The target was a NUDIX hydrolase from Listeria, and its site combined strand, helix and loop surfaces facing a nanobody binder.

Target sequence: MKRSIHVQAFVYNEKKDEILIVRNRNLAWAFPGGHVEANQTMEEALASIVKEQTNIDIEIESILHCKERRATWEHVCTFVFRAKPVGEMIATSSDDNIFRVKWIPIPLADDLLPIDQLSLNELVRSEGVLYENYT

Starting nanobody: QLQLVETGGGLVKPGGSLRLSCVVSGFTVSSSFMAWVRQAPGKELEWVSDIIPAIGSIYYADSVKGRFTISTDNAKNTLYLQMSSLKPEDTAVYYCARVRTYDGKPVVYWGQGTQVTVSS

Predicted complex (target, then binder):
């Protein structure tokens, strides 16, 4: 049984009512995110991954959602963070596994990337819960 | 009720052209992630092209780039695949598909398919 932590970023641009999504080389669209390495906090991993996948710097605000999947050989916990973009808003990728990066309007994203049992409008309105690390 | 109905397949000689149509009901093409996928006899499914009209996103597989054009007519809720310079290896059943992504994984809803045969 391999246990892992994954993080995803709900990067919300309030001015344009848009979120940041990526398209990997398997052609699926997703929130920016990935695996947390053993030598990183979730905050460090998320900031680094979002920078590599999208070139967007972020400020992490809260945890919006936690997902758990346990399978025969794998146990994954995924934390979805609310974040805001800071600085430059031009999204490009330096990650070889990312085919495209786009800002997408919330109404379209809700149809394109449904989240089981939650809507993206609910995530926009949610303050979430405090994330603290004691590193 | 969600329905996708493909038409426009047929027999064509190498170098020829066809236009496939997919009439959609139960959802709006203009705000959806739509794709063309094909399956040649005895082969696995191959992703041919996709489109998200609302954000102007279009993708073509390398095997068809420059020869095929995906488009929509949003007023008719219809997806198209214009195929030109057809080759025998384009012979397949072509499916219109709506694609949604759950937790990084695509979930695909299919039409019935339309046969395209490219043969001398």
């Amino acid at each position: 049984m391999k246990r892992s932590i994954h993080v995803q970023a709900f990067v919300y641009n309030e001015k344009k009512d848009e979120i940041l999504i990526v398209r990997n080389r398997n052609l699926a669209w997703a929130f920016p995110g990935g695996h947390v390495e053993a030598n990183q906090t979730m905050e460090e991993a998320l900031a680094s991954i979002v920078k590599e996948q999208t070139n967007i710097d972020i400020e992490i605000e809260s945890i919006l959602h936690c997902k758990e999947r346990r399978a025969t050989w794998e146990h994954v916990c995924t934390f979805v963070f609310r974040a805001k973009p800071v600085g430059e808003m031009i999204a490009t990728s330096s990650d070889d596994n990312i085919f495209r990066v786009k800002w997408i309007p919330i109404p379209l994203a809700d149809d394109l990337l449904p989240i089981d049992q939650l809507s993206l409008n609910e995530l926009v309105r949610s303050e979430g819960v405090l994330y603290e690390n004691y590193t | 009720q969600l329905q996708l109905v493909e038409t426009g397949g047929g027999l064509v000689k190498p170098g020829g052209s066809l236009r496939l149509s997919c009439v959609v009901s139960g959802f709006t093409v203009s705000s959806s992630f739509m794709a063309w996928v094909r399956q040649a006899p005895g082969k696995e499914l191959e992703w041919v092209s996709d489109i998200i009209p609302a954000i102007g996103s279009i993708y073509y597989a390398d095997s068809v780039k420059g020869r095929f054009t995906i488009s929509t007519d949003n007023a008719k809720n219809t997806l198209y695949l214009q195929m030109s310079s057809l080759k025998p290896e384009d012979t397949a059943v072509y499916y219109c598909a709506r694609v949604r992504t759950y937790d990084g994984k695509p979930v695909v809803y299919w039409g019935q398919g339309t046969q395209v045969t490219v043969s001398s």

On the target, the site included strand residues Arg23, Leu27, Trp29 and Phe99, helical residues Leu108, Asp111 and Leu112, and loop residues Leu113 and Pro114. Numbering ran sequentially along each chain, without an antibody scheme. All structures and outcomes here came from computation, not from measurement. Each round edited the best nanobody so far, the parent sequence, and was compared with it.

In round 1, p.Ser57Asp was predicted to bind better and was kept. Ser57, in CDR2, had only grazed target Trp29, whereas the aspartate formed salt bridges with target Arg100 and Lys102. Placing a negative charge beside two basic side chains probably explained the gain.

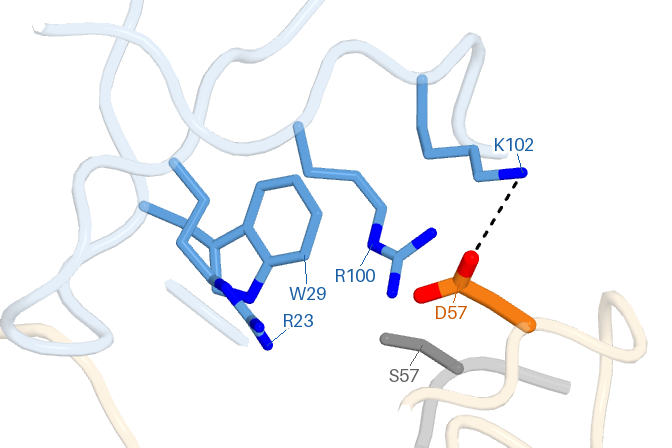
The p.Ser57Asp edit with target Arg23, Trp29, Arg100 and Lys102, showing the old side chain in gray, the new in orange and target residues in blue. Each close-up shows one of several predicted models, with close polar atoms joined by dashes; the discussion ignores those that don't recur across predictions.

Round 2 tested p.Ser32Asn, which was predicted to be harmless but no improvement, and was not retained. This CDR1 position went from no stable contact to brushing target Asp111 and Leu112. Changes elsewhere may have cancelled out: binder Asp50 gained a salt bridge to target Arg100, while binder Arg98 lost one to target Asp111.

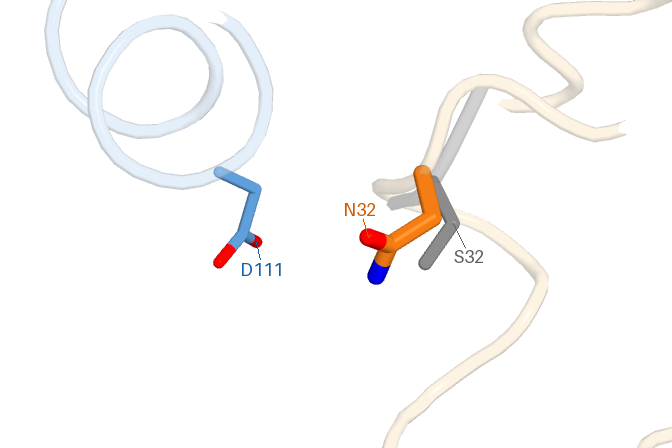
Position 32 in p.Ser32Asn, beside target Asp111.

The round 3 edit, p.Ser31Trp, outperformed the parent sequence in silico and was adopted. Serine at this CDR1 position had scarcely reached target Leu108 and Asp111. Tryptophan rested against target Pro107 and Leu108, suggesting that its broad ring covered nonpolar surface that serine could not.

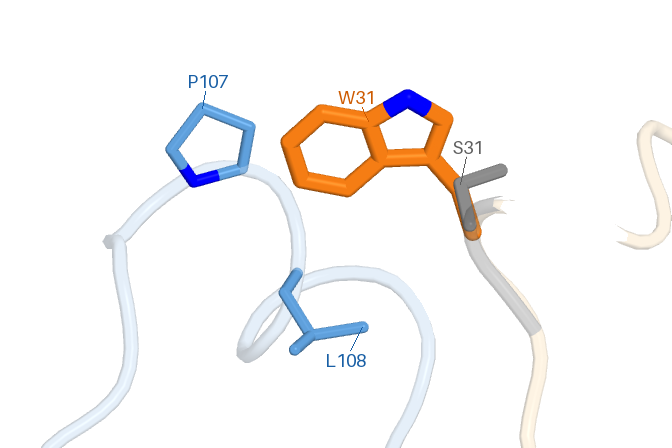
The p.Ser31Trp edit with target Pro107 and Leu108.

In round 4, p.Tyr102Val left predicted binding about the same, and tyrosine stayed. The CDR3 tyrosine had lain against target Pro114, which the smaller valine hardly touched. Close packing there apparently contributed little.

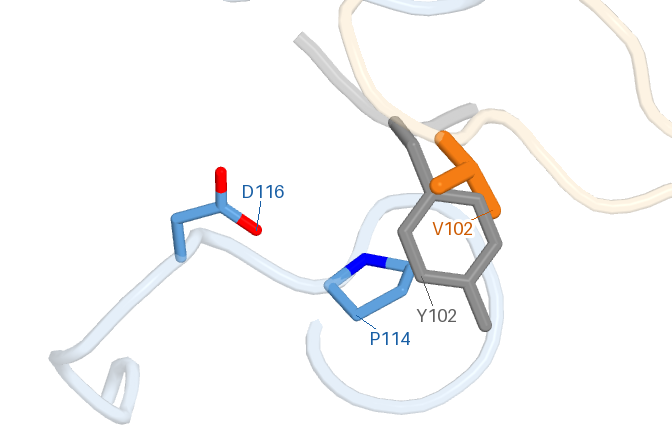
Target Pro114 and Asp116 near p.Tyr102Val.

Round 5 introduced p.Thr101Leu, which was predicted to destabilize the complex greatly and was discarded. Thr101, in CDR3, had nestled against target Ala28, Trp29 and Leu113, hydrogen bonding to the backbones of target Trp29 and Leu112. Leucine lost both bonds and lay against target Leu112, Leu113 and Pro114, while binder Phe33 lost its packing with target Arg23 and Trp29. A larger side chain without a hydroxyl probably could not sit in the same place.

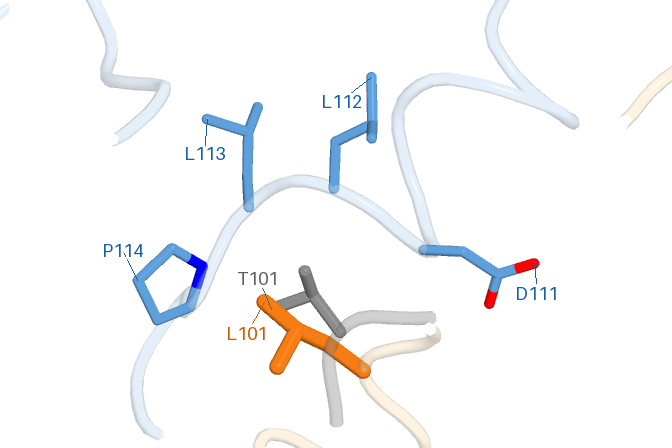
The p.Thr101Leu edit with target Asp111 through Pro114, the old binder overlaid on the new pose.

With p.Ile55Trp, the round 6 design was predicted to bind far worse and was set aside. Isoleucine in CDR2 had contacted target Lys102, Pro105 and Leu108. Tryptophan kept these partners and added target Ile104, so the contacts did not explain the loss.

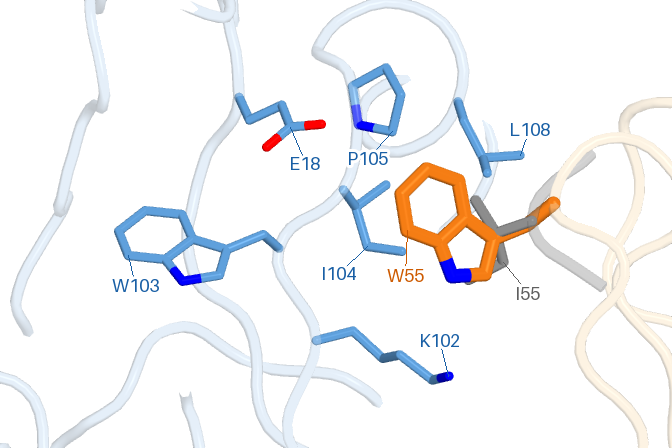
The p.Ile55Trp edit among target Lys102, Ile104, Pro105 and Leu108.

Round 7 paired p.Thr101Ser with p.Pro106Leu; together they were expected to help, and both entered the parent sequence. Serine preserved threonine's hydrogen bonds to the backbones of target Trp29 and Leu112. Further along CDR3, proline had skimmed target Asn26 and Ala28, whereas leucine packed against target Leu27 and Ala28. Binder Gly104 also gained a backbone hydrogen bond to target Asn26. Added nonpolar contact with the hydrogen bonds intact was a plausible cause, although neither edit was tested alone.

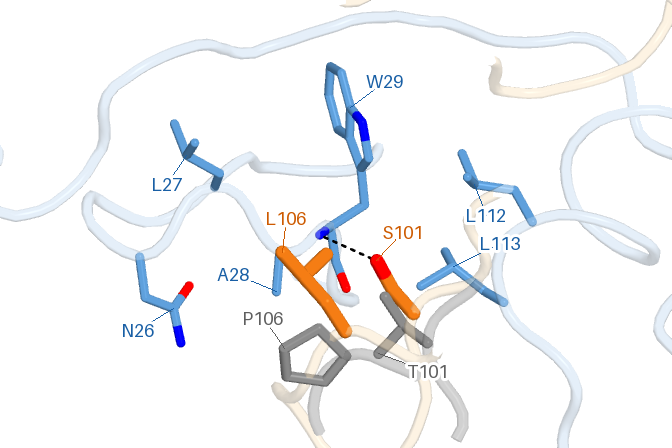
The p.Thr101Ser and p.Pro106Leu edits with target Asn26 through Trp29, Leu112 and Leu113.

In round 8, p.Tyr59Glu with p.Arg100Lys underperformed in silico, and neither was kept. Glutamate in CDR2 traded tyrosine's contact with target Leu27 for a salt bridge to target Arg100, to which binder Ile58 lost its backbone hydrogen bond. In CDR3, lysine formed a salt bridge with target Asp111 but lacked arginine's hydrogen bond to that residue's backbone and its contact with target Pro114. The new charge pairs apparently did not repay these losses.

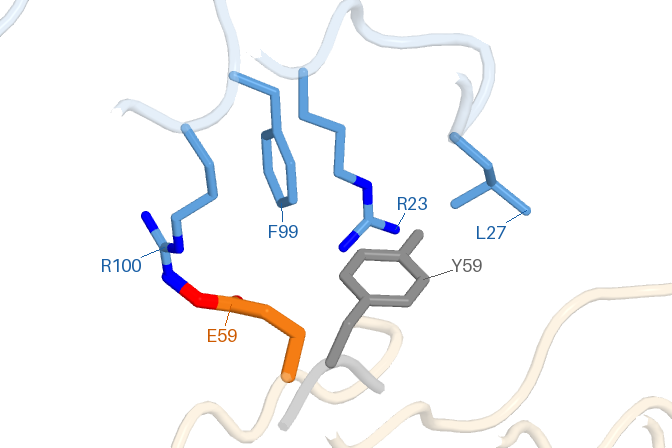
The p.Tyr59Glu edit with target Arg23, Leu27, Phe99 and Arg100.

The round 9 reversions, p.Trp31Ser and p.Ser101Thr, were jointly expected to hurt and were dropped. Ser31 gave up tryptophan's packing against target Pro105, Pro107 and Leu108, while Thr101 maintained the hydrogen bonds that serine had made. Round 3 pointed to position 31 as the likelier cause, but this pair did not isolate it.

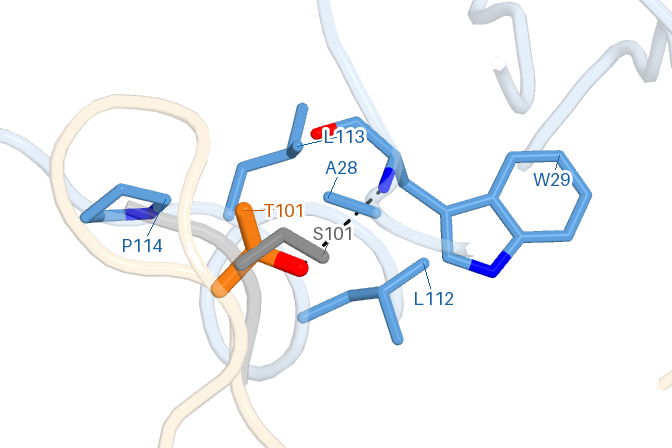
Target Ala28, Trp29, Leu112 and Leu113 around p.Ser101Thr.

Round 10 tested p.Tyr59Leu, which was predicted to be neutral, leaving the parent sequence unchanged. Tyrosine had packed against target Leu27 and Phe99, while leucine made only glancing contact with target Arg23, Leu27 and Arg100. The aromatic ring therefore seemed dispensable.

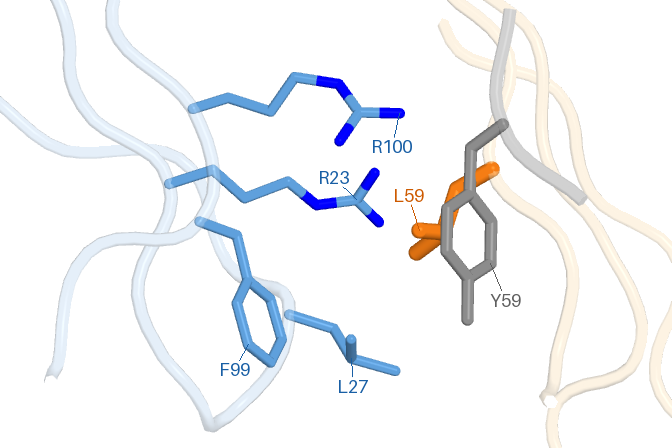
The p.Tyr59Leu edit beside target Arg23, Leu27, Phe99 and Arg100.

In round 11, p.Tyr59Pro was predicted to be very harmful and was rejected. Proline retained contact with target Phe99 but not Leu27, and neighbouring binder Ile58 lost its backbone hydrogen bond to target Arg100. Since leucine had been tolerated, proline's constraint on the backbone was a likelier cause than removal of the aromatic ring.

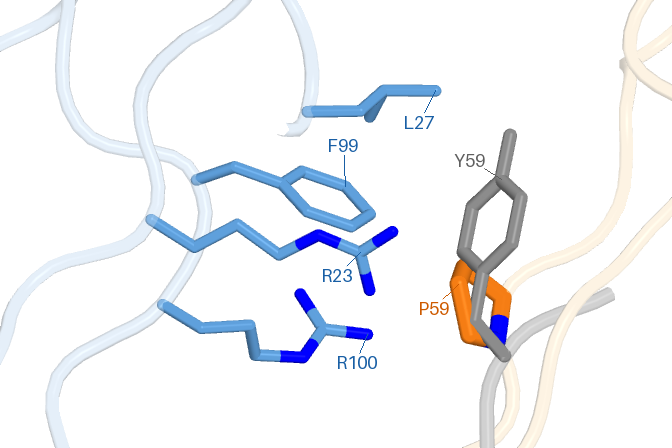
Target Arg23, Leu27, Phe99 and Arg100 around p.Tyr59Pro.

Round 12 combined p.Trp31Asp, p.Phe33Trp and p.Met34Ile in CDR1, a set that was predicted to stabilize the complex and was carried forward. Asp31 surrendered tryptophan's packing and only brushed target Leu108 and Asp111. Trp33 kept phenylalanine's contacts with target Trp29 and Leu112 but not Arg23, and position 34 had no lasting contact before or after. Elsewhere, binder Ile52 gained packing against target Leu112, and binder Asp103 a salt bridge to target Lys67. The larger ring at 33 may have improved the nonpolar fit, but no single edit could be credited.

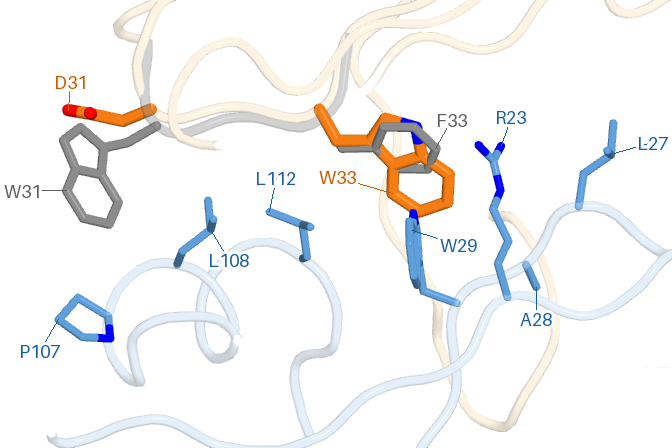
The p.Phe33Trp and p.Trp31Asp edits with target Arg23, Trp29, Pro107, Leu108 and Leu112.

In round 13, p.Trp33Gln, p.Tyr59Glu and p.Gly104Phe together underperformed severely in silico and were not adopted. Glutamine replaced aromatic packing against target Trp29 and Leu112 with a hydrogen bond to that tryptophan. Glu59 again paired with target Arg100 as binder Ile58 lost its backbone bond. Phe104 reached target Gln8 and Ala30 but lacked glycine's backbone bond to target Asn26. Any of these exchanges could have contributed.

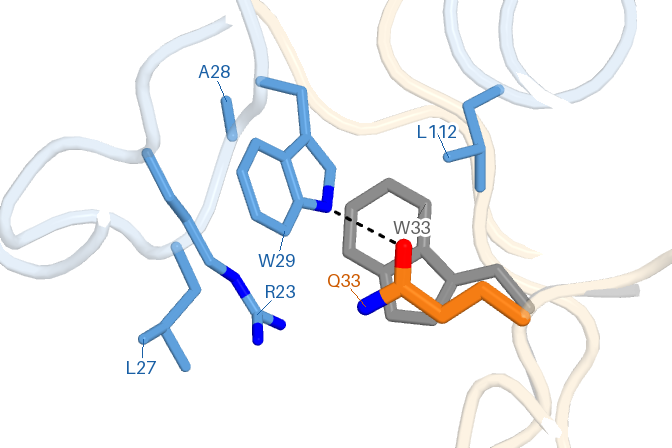
The p.Trp33Gln edit with target Arg23, Trp29 and Leu112.

The round 14 pair, p.Asp31Ser and p.Tyr102Ile, made little difference to predicted binding, so the parent sequence stood. Serine, like aspartate, only grazed target Leu108 and Asp111, and isoleucine took over tyrosine's contact with target Pro114. Neither the charge at 31 nor the ring at 102 appeared essential.

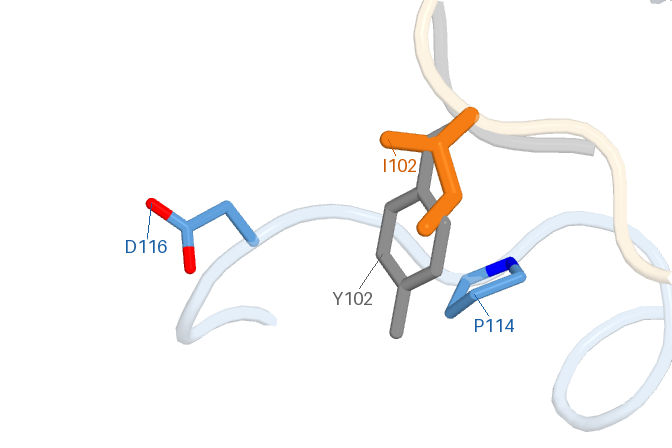
The p.Tyr102Ile edit beside target Pro114 and Asp116.

Round 15 brought p.Tyr59Ile and p.Arg98Tyr, which together were predicted to bind worse and were discarded. Ile59 contacted target Phe99 and Arg100 instead of Leu27 and Phe99. In CDR3, Tyr98 offered target Asp111 a hydrogen bond in place of arginine's salt bridge. Losing that charge pair may have mattered, though the edits were not separated.

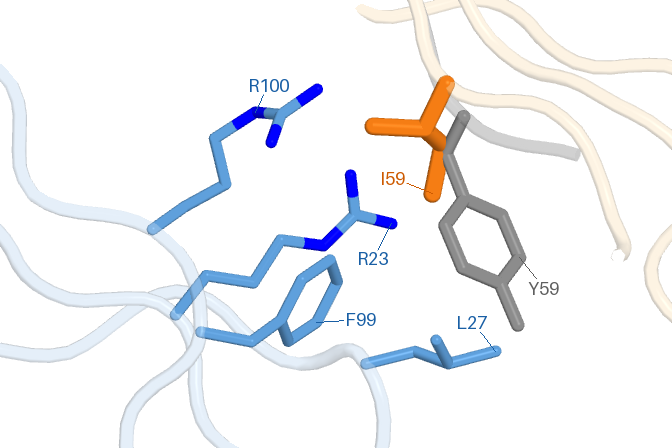
The p.Tyr59Ile edit with target Arg23, Leu27, Phe99 and Arg100.

In round 16, p.Ile52Pro with p.Asp57Asn was expected to hurt greatly and was rejected. Ile52 had packed against target Trp29, Leu108 and Leu112, and Asp57 had formed salt bridges with target Arg100 and Lys102. The variant could not be placed reliably on the target, so its contacts were unknown. Proline may have distorted CDR2, and neutral asparagine could not have preserved the salt bridges.

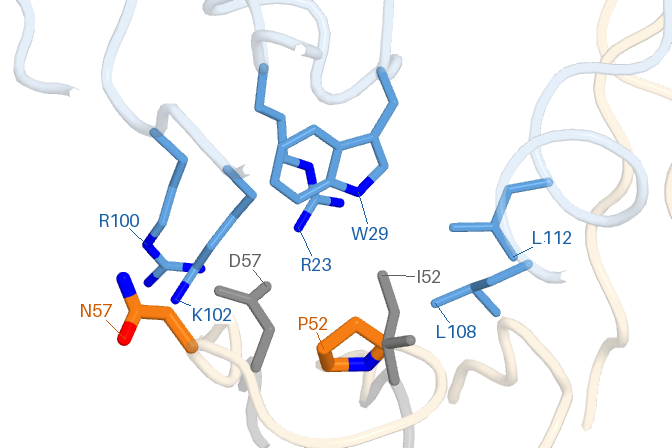
The p.Asp57Asn and p.Ile52Pro edits overlaid on the earlier design's pose, with target Trp29, Arg100, Lys102, Leu108 and Leu112.

The best design overall came from round 12 and was predicted to bind far better than the starting nanobody, with a confidently modelled interface. Relative to the start, it carried p.Ser31Asp, p.Phe33Trp, p.Met34Ile, p.Ser57Asp, p.Thr101Ser and p.Pro106Leu.

Final nanobody: QLQLVETGGGLVKPGGSLRLSCVVSGFTVSDSWIAWVRQAPGKELEWVSDIIPAIGDIYYADSVKGRFTISTDNAKNTLYLQMSSLKPEDTAVYYCARVRSYDGKLVVYWGQGTQVTVSS

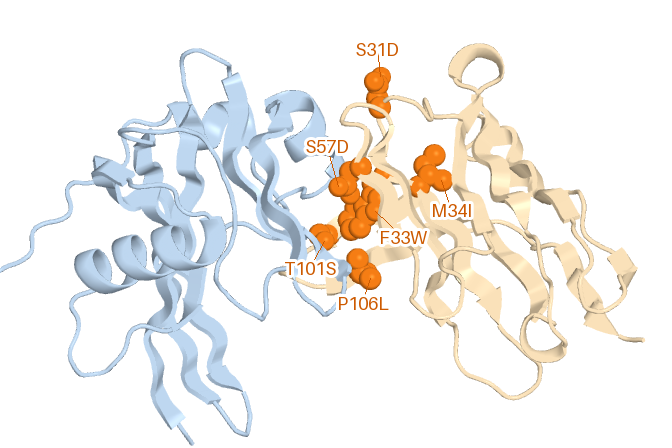
The whole final complex, with the target in pale blue, the binder in pale orange and side chains that differ from the start as orange spheres.

Overall, the predictions favored a binder that covered the target's nonpolar surface and matched the charges around it. Aromatic Trp33 and aliphatic Ile52 of the binder covered target Trp29 and Leu112, and binder Leu106 covered target Leu27 and Ala28. An acidic side chain at binder position 57 suited target Arg100 and Lys102, while the binder's arginines at 98 and 100 engaged target Asp111. Binder position 101 favored a small hydroxyl-bearing residue, serine or threonine, able to hydrogen bond to the target backbone.

Other binder positions were more permissive: 102 accepted valine or isoleucine, 59 accepted leucine, and tryptophan at 31 helped on its own but was absent from the best design. The predictions argued against leucine at 101, tryptophan at 55 and proline at 59, and against combinations that gained a salt bridge at the expense of backbone hydrogen bonds.